# Mutating a minibinder against a Caudoviricetes phosphohydrolase

The binder covered a mostly helical surface of a phosphohydrolase from an unclassified Caudoviricetes virus, where hydrophobic side chains lay among polar and charged ones.

Target sequence: MIDPKLITWVPEDWGEGKKYQPSQQAALCFRLALEIHAGEKYGNAPFSYHVRDVGEAVFSMVEKALPRDASFFLKALGYIHDAVEHHWECQTYLREMGVHPDLIDYANILGGKPYEGQMVMLKRRPVTRIVKVADSSRNLNASIETGEFGRIKKYSSNIEILTSGFRNKIEFLTEEL

Starting binder, 63 residues: MEGLSYDERVKFFKEEGKKLKDPEKRELFLKVLRLLVEPIGGDPEEIFKFLYSLLKRFKEEEK

A model of the two together, with the target as the first chain:
Amino acid sequence: MIDPKLITWVPEDWGEGKKYQPSQQAALCFRLALEIHAGEKYGNAPFSYHVRDVGEAVFSMVEKALPRDASFFLKALGYIHDAVEHHWECQTYLREMGVHPDLIDYANILGGKPYEGQMVMLKRRPVTRIVKVADSSRNLNASIETGEFGRIKKYSSNIEILTSGFRNKIEFLTEEL
Amino acid sequence: MEGLSYDERVKFFKEEGKKLKDPEKRELFLKVLRLLVEPIGGDPEEIFKFLYSLLKRFKEEEK
């Protein structure tokens, strides 16, 4: 278990006995993502399968190393990481439904249109770095179904940028750049 | 792949990846293998399922 002092981004009102209950927030984010993305497709499958995959992948990546409350924060973010990009108006809805404001802010950062240097910018913060690695990994996996060599190259490049230069997993999960 | 240890499966994919004829696909496959099995972690079964699918796709494209 990583020293909790190194986990600087967990909100103080997030946790057991706090205003925002971590597992309940993750469940809420999943439910709302299903609603927000209703009818959307990701390849041949409902888009909801992609948001589920990313949330589960994030959790699997971190649950053995990070405190459980922190792991659920990242899982929740994985579920809603594309919500704002696809439906920018949903920010008010997410807030009204009780999603933690920090989750909405991170989803905004993750959900922007592609731009030069984006992976380098997302790499700077552990939260966006971790979720984007998981997202890119799931997109890389899906690119085999489409057979698009360019997408395989794109997502592997994203992962390479996001993961390079860290000495170990602890540094990857905790170091702010 | 069933019955192989984690390290044995990594070695299998490394050896099979080296056999790819197209240099660009070979380099990409070996890079992806390194990135997925190195420090970021994840579910080993998902990683190996993915690598198998990628290898199979690249081999089919060489025919």

The binder's second helix lay along the target's Phe149, Ile152, Lys153, Ser156, Ile159 and Glu160. Its third helix faced the target's Leu140, Asn141 and Ile144, and the loop between them reached the target's Phe172.

Nothing was measured in a lab: the structures and the effects of mutations were all computed. Each step mutated the baseline, meaning the best binder up to that point.

## Step 1: F50Y

With F50Y, the binder was predicted to bind the target far more tightly. Phe50, in the third helix, had rested against the target's Leu140, Asn141 and Ile144. Tyr50 kept the last two, gave up Leu140, and hydrogen-bonded to the target's Glu145. Adding a donor to the ring probably suited this partly polar patch. The variant became the baseline.

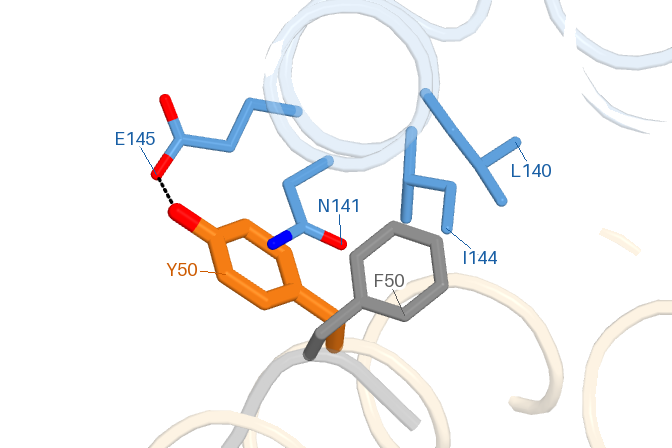
F50Y beside the target's Leu140, Asn141, Ile144 and Glu145, with the old side chain gray, the new one orange and target residues blue. Only one of the repeated predictions is pictured each time, with dashes for its possible hydrogen bonds; a bond that most other predictions lack is treated as absent in the text.

## Step 2: E46Y, S53Y and R57F

Within the third helix, E46Y, S53Y and R57F sharply decreased predicted affinity. Tyr46 lost the glutamate's salt bridge to the target's Arg138, and Phe57 lost the arginine's hydrogen bond to the backbone of the target's Glu145. Tyr53 only grazed the surface. Trading polar links for rings plausibly hurt, though no single mutation could be blamed. All were discarded.

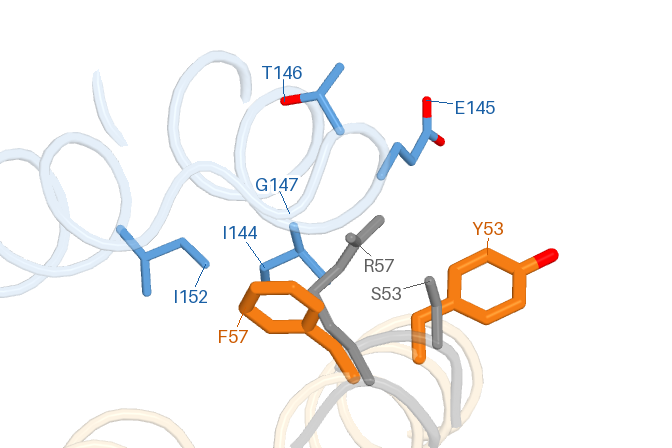
R57F and S53Y near the target's Ile144, Glu145 and Gly147.

## Step 3: E24K and L54M

Given E24K and L54M, the variant was expected to fall short of the baseline, and it was dropped. Glu24, in the second helix, had touched the target's Phe149 and paired with its Lys153. Lys24 did neither, while Met54 preserved the leucine's contact with the target's Ile144. The charge reversal was thus the likelier cause.

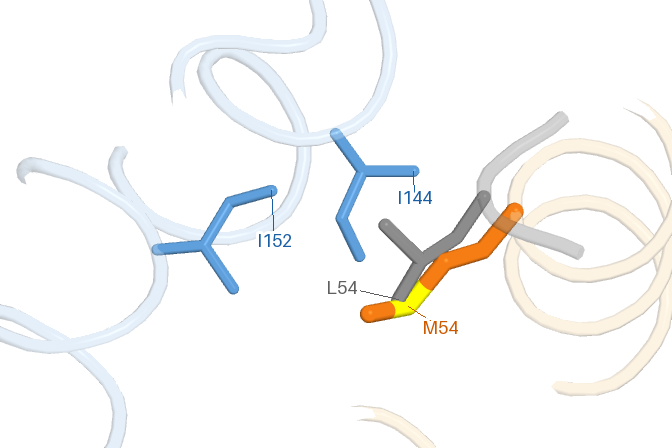
L54M near the target's Ile144 and Ile152.

## Step 4: L35Y

In terms of predicted binding, L35Y made the binder far inferior to the baseline, and was rejected. Leu35, in the second helix, had fitted against the target's Ser156, Ile159 and Glu160, whereas tyrosine retained only Ile159. The large, flat ring probably fitted poorly there.

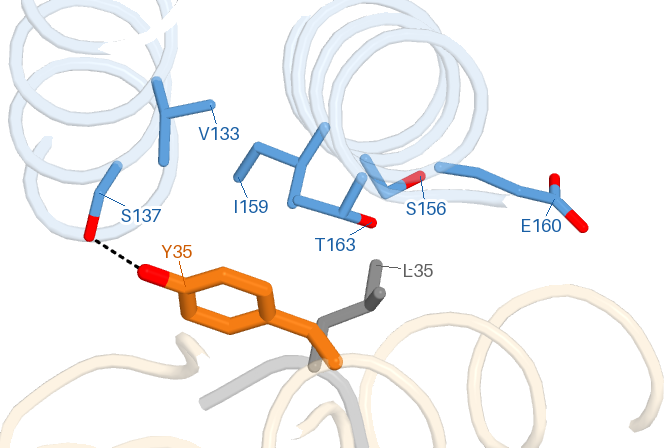
L35Y facing the target's Ser156, Ile159 and Glu160.

## Step 5: L35G, L36F and S53K

As a result of L35G, L36F and S53K, predicted affinity rose, and all three were carried forward. Leu36 had only skimmed the target, but Phe36 settled onto its hydrophobic Leu140 and Ile144. Lys53 formed a salt bridge with the target's Glu145. Gly35 surrendered most of the leucine's contacts, although the binder's Lys31 gained a hydrogen bond to the target's Ser157. Together, the gains apparently outweighed that loss.

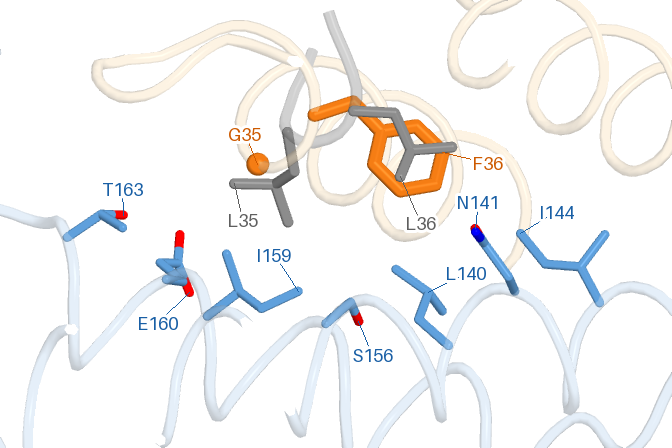
L35G and L36F near the target's Leu140, Ile144, Ser156 and Ile159.

## Step 6: G35L and K53I

Swapping in G35L and K53I gave a stronger predicted binder, which became the baseline. Leu35 recovered its contacts with the target's Ser156, Ile159 and Glu160, and leucine also generally favors a helix more than glycine does. Ile53 exchanged the salt bridge for nonpolar contact with the target's Ile144, whose backbone now also hydrogen-bonded to the binder's Arg57. Either mutation, or both, could have helped.

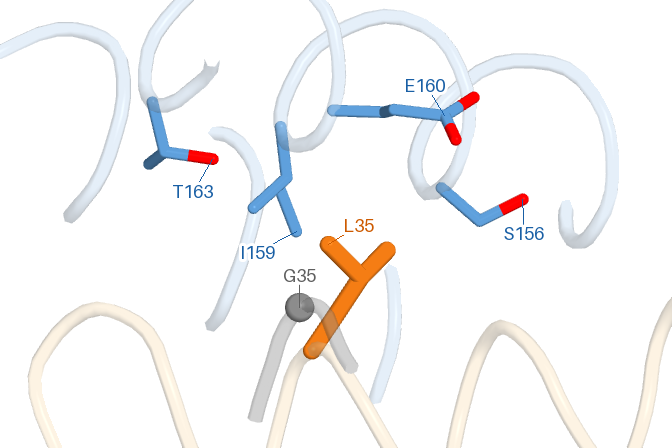
G35L against the target's Ser156, Ile159 and Glu160.

## Step 7: V32S, L35M and R57F

With V32S, L35M and R57F, the binder was predicted to bind far more loosely, and the baseline stood. The new complex could not be modelled reliably, so its contacts were unknown. Val32 had lightly touched the target's hydrophobic patch, Leu35 had packed nearby, and Arg57 had donated hydrogen bonds to the target's backbone. Phenylalanine could not supply those bonds, one possible cause among several.

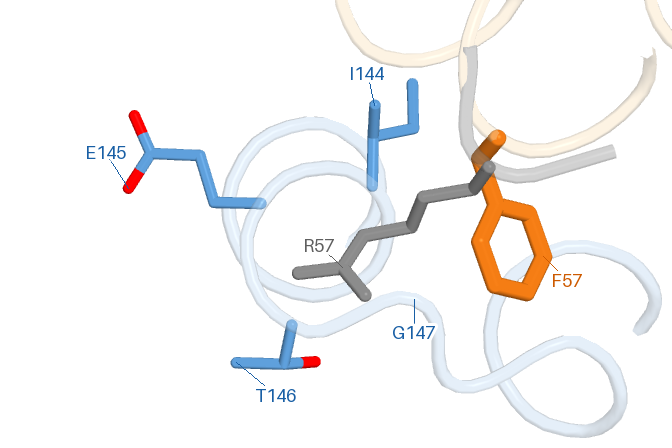
R57F near the target's Ile144, Glu145 and Gly147.

## Step 8: F58Y

Late in the third helix, F58Y left predicted affinity essentially unaltered and was not kept. Phe58 had leaned on the target's Phe149, while Tyr58 only brushed Phe149 and Ile152. Here the added hydroxyl found no hydrogen-bond partner on the target.

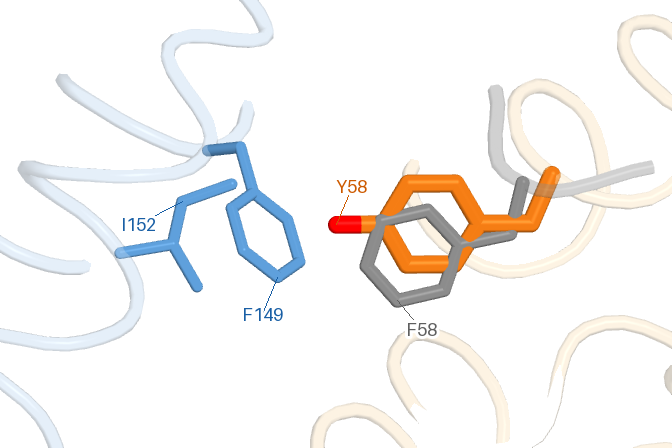
F58Y beside the target's Phe149 and Ile152.

## Step 9: I40M

Given I40M, the variant was expected to roughly equal the baseline, which stayed. This loop residue still met the target's Phe172 but traded its Met61 and Val133 for Thr163. Either hydrophobic side chain seemed adequate.

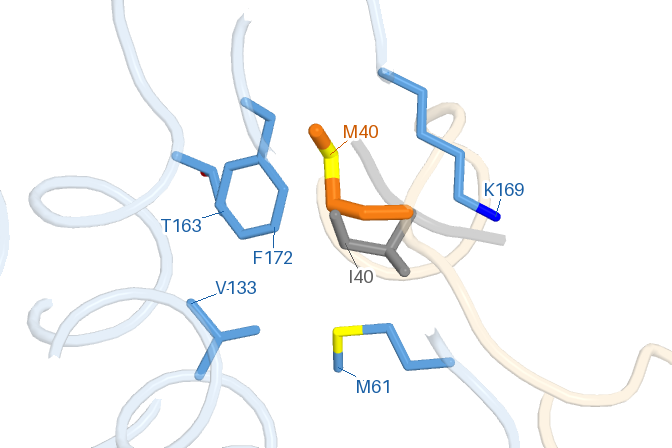
I40M among the target's Met61, Val133, Thr163 and Phe172.

## Step 10: V37L

For predicted binding, V37L put the binder on par with the baseline, and was set aside. Neither side chain at this second-helix position made lasting contact with the target.

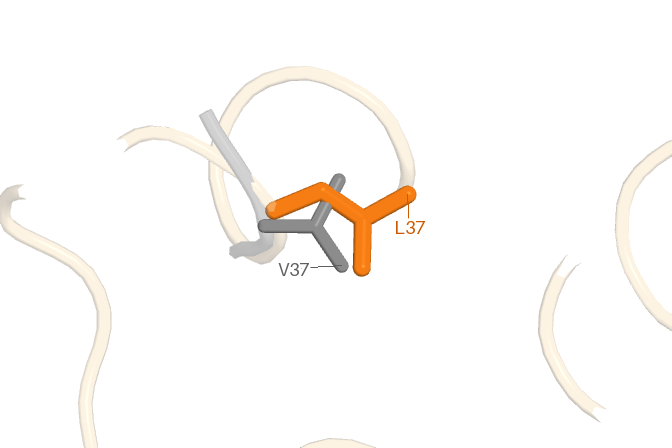
V37L, with no target residue close enough to draw.

## Step 11: E62D

With E62D, predicted affinity was neither gained nor lost, so Glu62 stayed. The mutation shortened an acidic side chain near the binder's C-terminus, where neither version engaged the target.

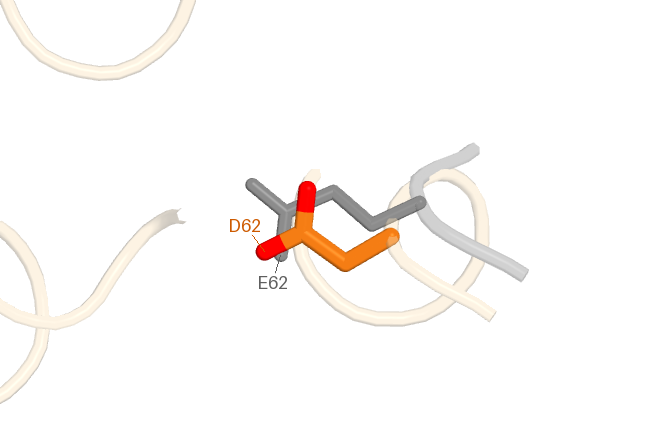
E62D, with no target residue near enough to show.

## Step 12: P39Y

Swapping in P39Y left the binder modelled as binding much like the baseline, and it was not adopted. Pro39, in the loop, had only grazed the target's Thr163. Tyr39 hydrogen-bonded to that residue's backbone and lay against the target's Phe172. However, the binder's Ile40 lost the target's Met61 and Phe172, so gains and losses may have cancelled.

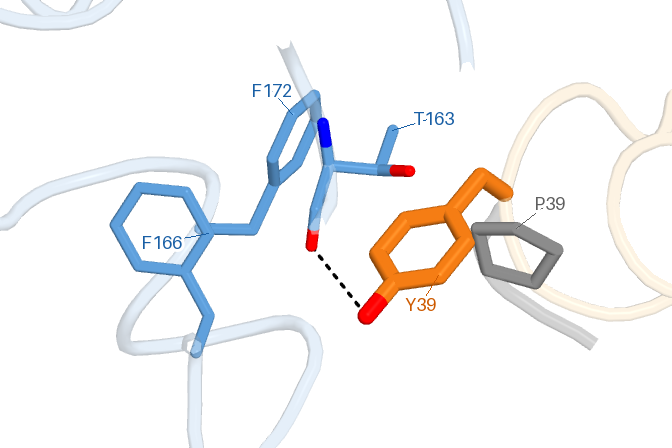
P39Y near the target's Thr163, Phe166 and Phe172.

## Step 13: F36H, G41P and F58Y

Carrying F36H, G41P and F58Y, the binder was predicted to bind more loosely, and was discarded. His36 kept the target's Leu140 but lost Ile144. Position 41 stayed off the target, and Tyr58 repeated the light contact that had been neutral alone. Suspicion therefore fell on putting a smaller, polar ring against a hydrophobic patch.

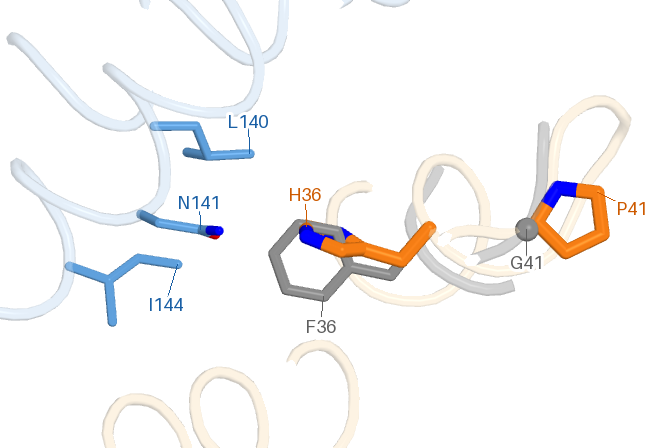
F36H and G41P, with the target's Leu140, Asn141 and Ile144.

## Step 14: K18E, L20I and G41P

In the first helix and the loops, K18E, L20I and G41P did not appreciably alter predicted affinity, and none was retained. These positions made no steady target contact before or after. The tolerance of Pro41 here further implicated His36 in the previous step.

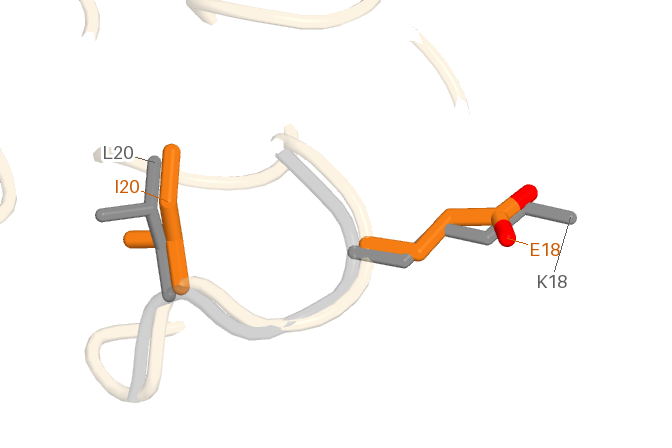
K18E and L20I, with no target residue within drawing range.

## Step 15: D22N, P39Y and F58Y

Given D22N, P39Y and F58Y, the variant was expected to match the baseline, which remained in place. Loop position 22 stayed clear of the target, and Tyr58 again touched it lightly. Tyr39 once more gained the target's Thr163 and Phe172 while the binder's Ile40 lost Phe172.

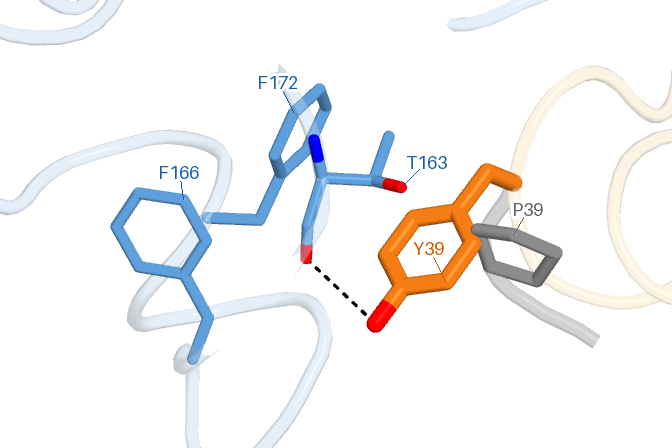
P39Y beside the target's Thr163 and Phe172.

## Step 16: L20I and P39Y

L20I and P39Y left the binder level with the baseline in predicted binding, and were not carried forward. Ile20 made no target contact. Tyr39 lay on the target's Thr163 and Phe172, this time without the hydrogen bond, suggesting that the bond contributed little.

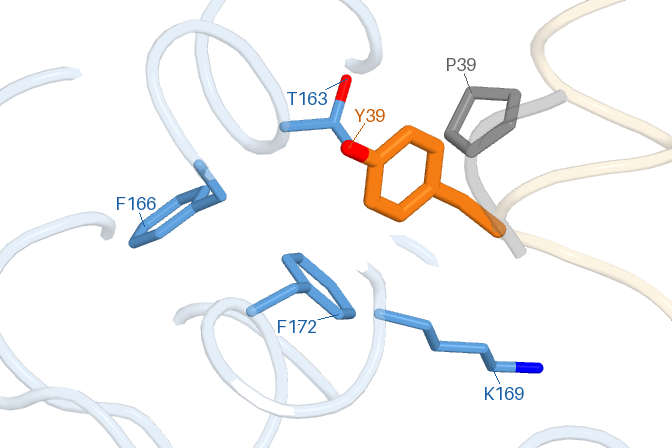
P39Y with the target's Thr163, Lys169 and Phe172.

## Step 17: L28F, K31R and I53H

As a result of L28F, K31R and I53H, much predicted affinity was lost, and the variant was rejected. Leu28 had nestled against the target's Phe149, Ile152 and Lys153, Lys31 had paired with its Glu160, and Ile53 had covered its Ile144. Crowding at 28 or polarity at 53 might have hurt, but no dependable arrangement of the complex emerged to show the cause.

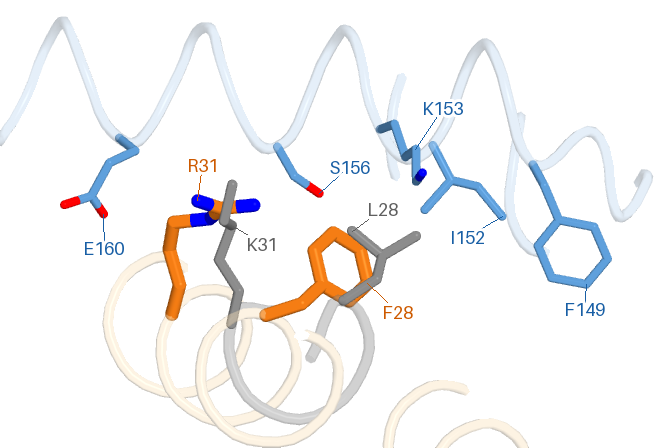
L28F and K31R near the target's Phe149, Ile152, Lys153 and Glu160.

## Step 18: Y50H

Swapping in Y50H gave about the same predicted binding, so Tyr50 stayed. Histidine kept the contacts with the target's Asn141, Ile144 and Glu145, including the hydrogen bond to Glu145. This supported the inference that a hydrogen-bonding ring mattered here.

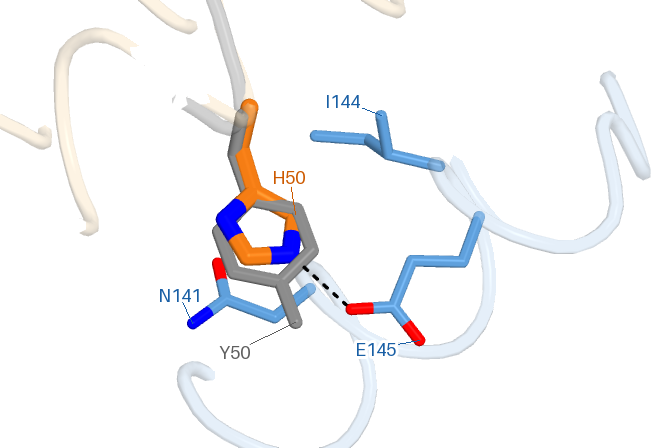
Y50H against the target's Asn141, Ile144 and Glu145.

## The final binder

The best design came from step 6 and differed from the start by L36F, F50Y and S53I. It was predicted to bind far better than the start, with a confidently modelled interface.

Final sequence: MEGLSYDERVKFFKEEGKKLKDPEKRELFLKVLRLFVEPIGGDPEEIFKYLYILLKRFKEEEK

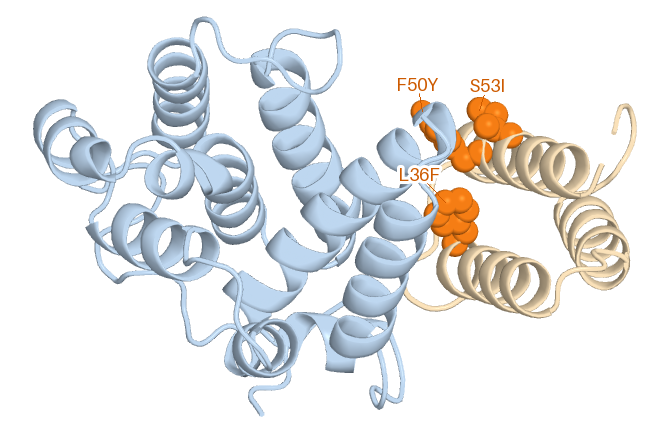
The final complex, with the target pale blue, the binder pale orange and the side chains changed by L36F, F50Y and S53I as orange spheres.

## What this target wanted

The predictions favored hydrophobic cover over the target's Leu140 and Ile144, supplied by the binder's Phe36, Ile53 and Leu54, although Phe36 and Ile53 were never tested alone. The clearest preference was for a ring at binder position 50, tyrosine or histidine, able to hydrogen-bond to the target's Glu145. Leucine suited position 35, against the target's Ile159, while the binder's Leu28 and Phe58 covered the target's Phe149.

Around this core, the favored design paired the binder's Glu24 with the target's Lys153, its Lys31 and Arg34 with the target's Glu160, and its Glu46 with the target's Arg138. The binder's Arg57 bonded to the target's backbone.

The predictions argued against tyrosine at binder position 35 and, less directly, against lysine at 24, histidine at 36 and phenylalanine at 57. Mutations at loop positions 39 and 40, or away from the interface, brought no predicted gain.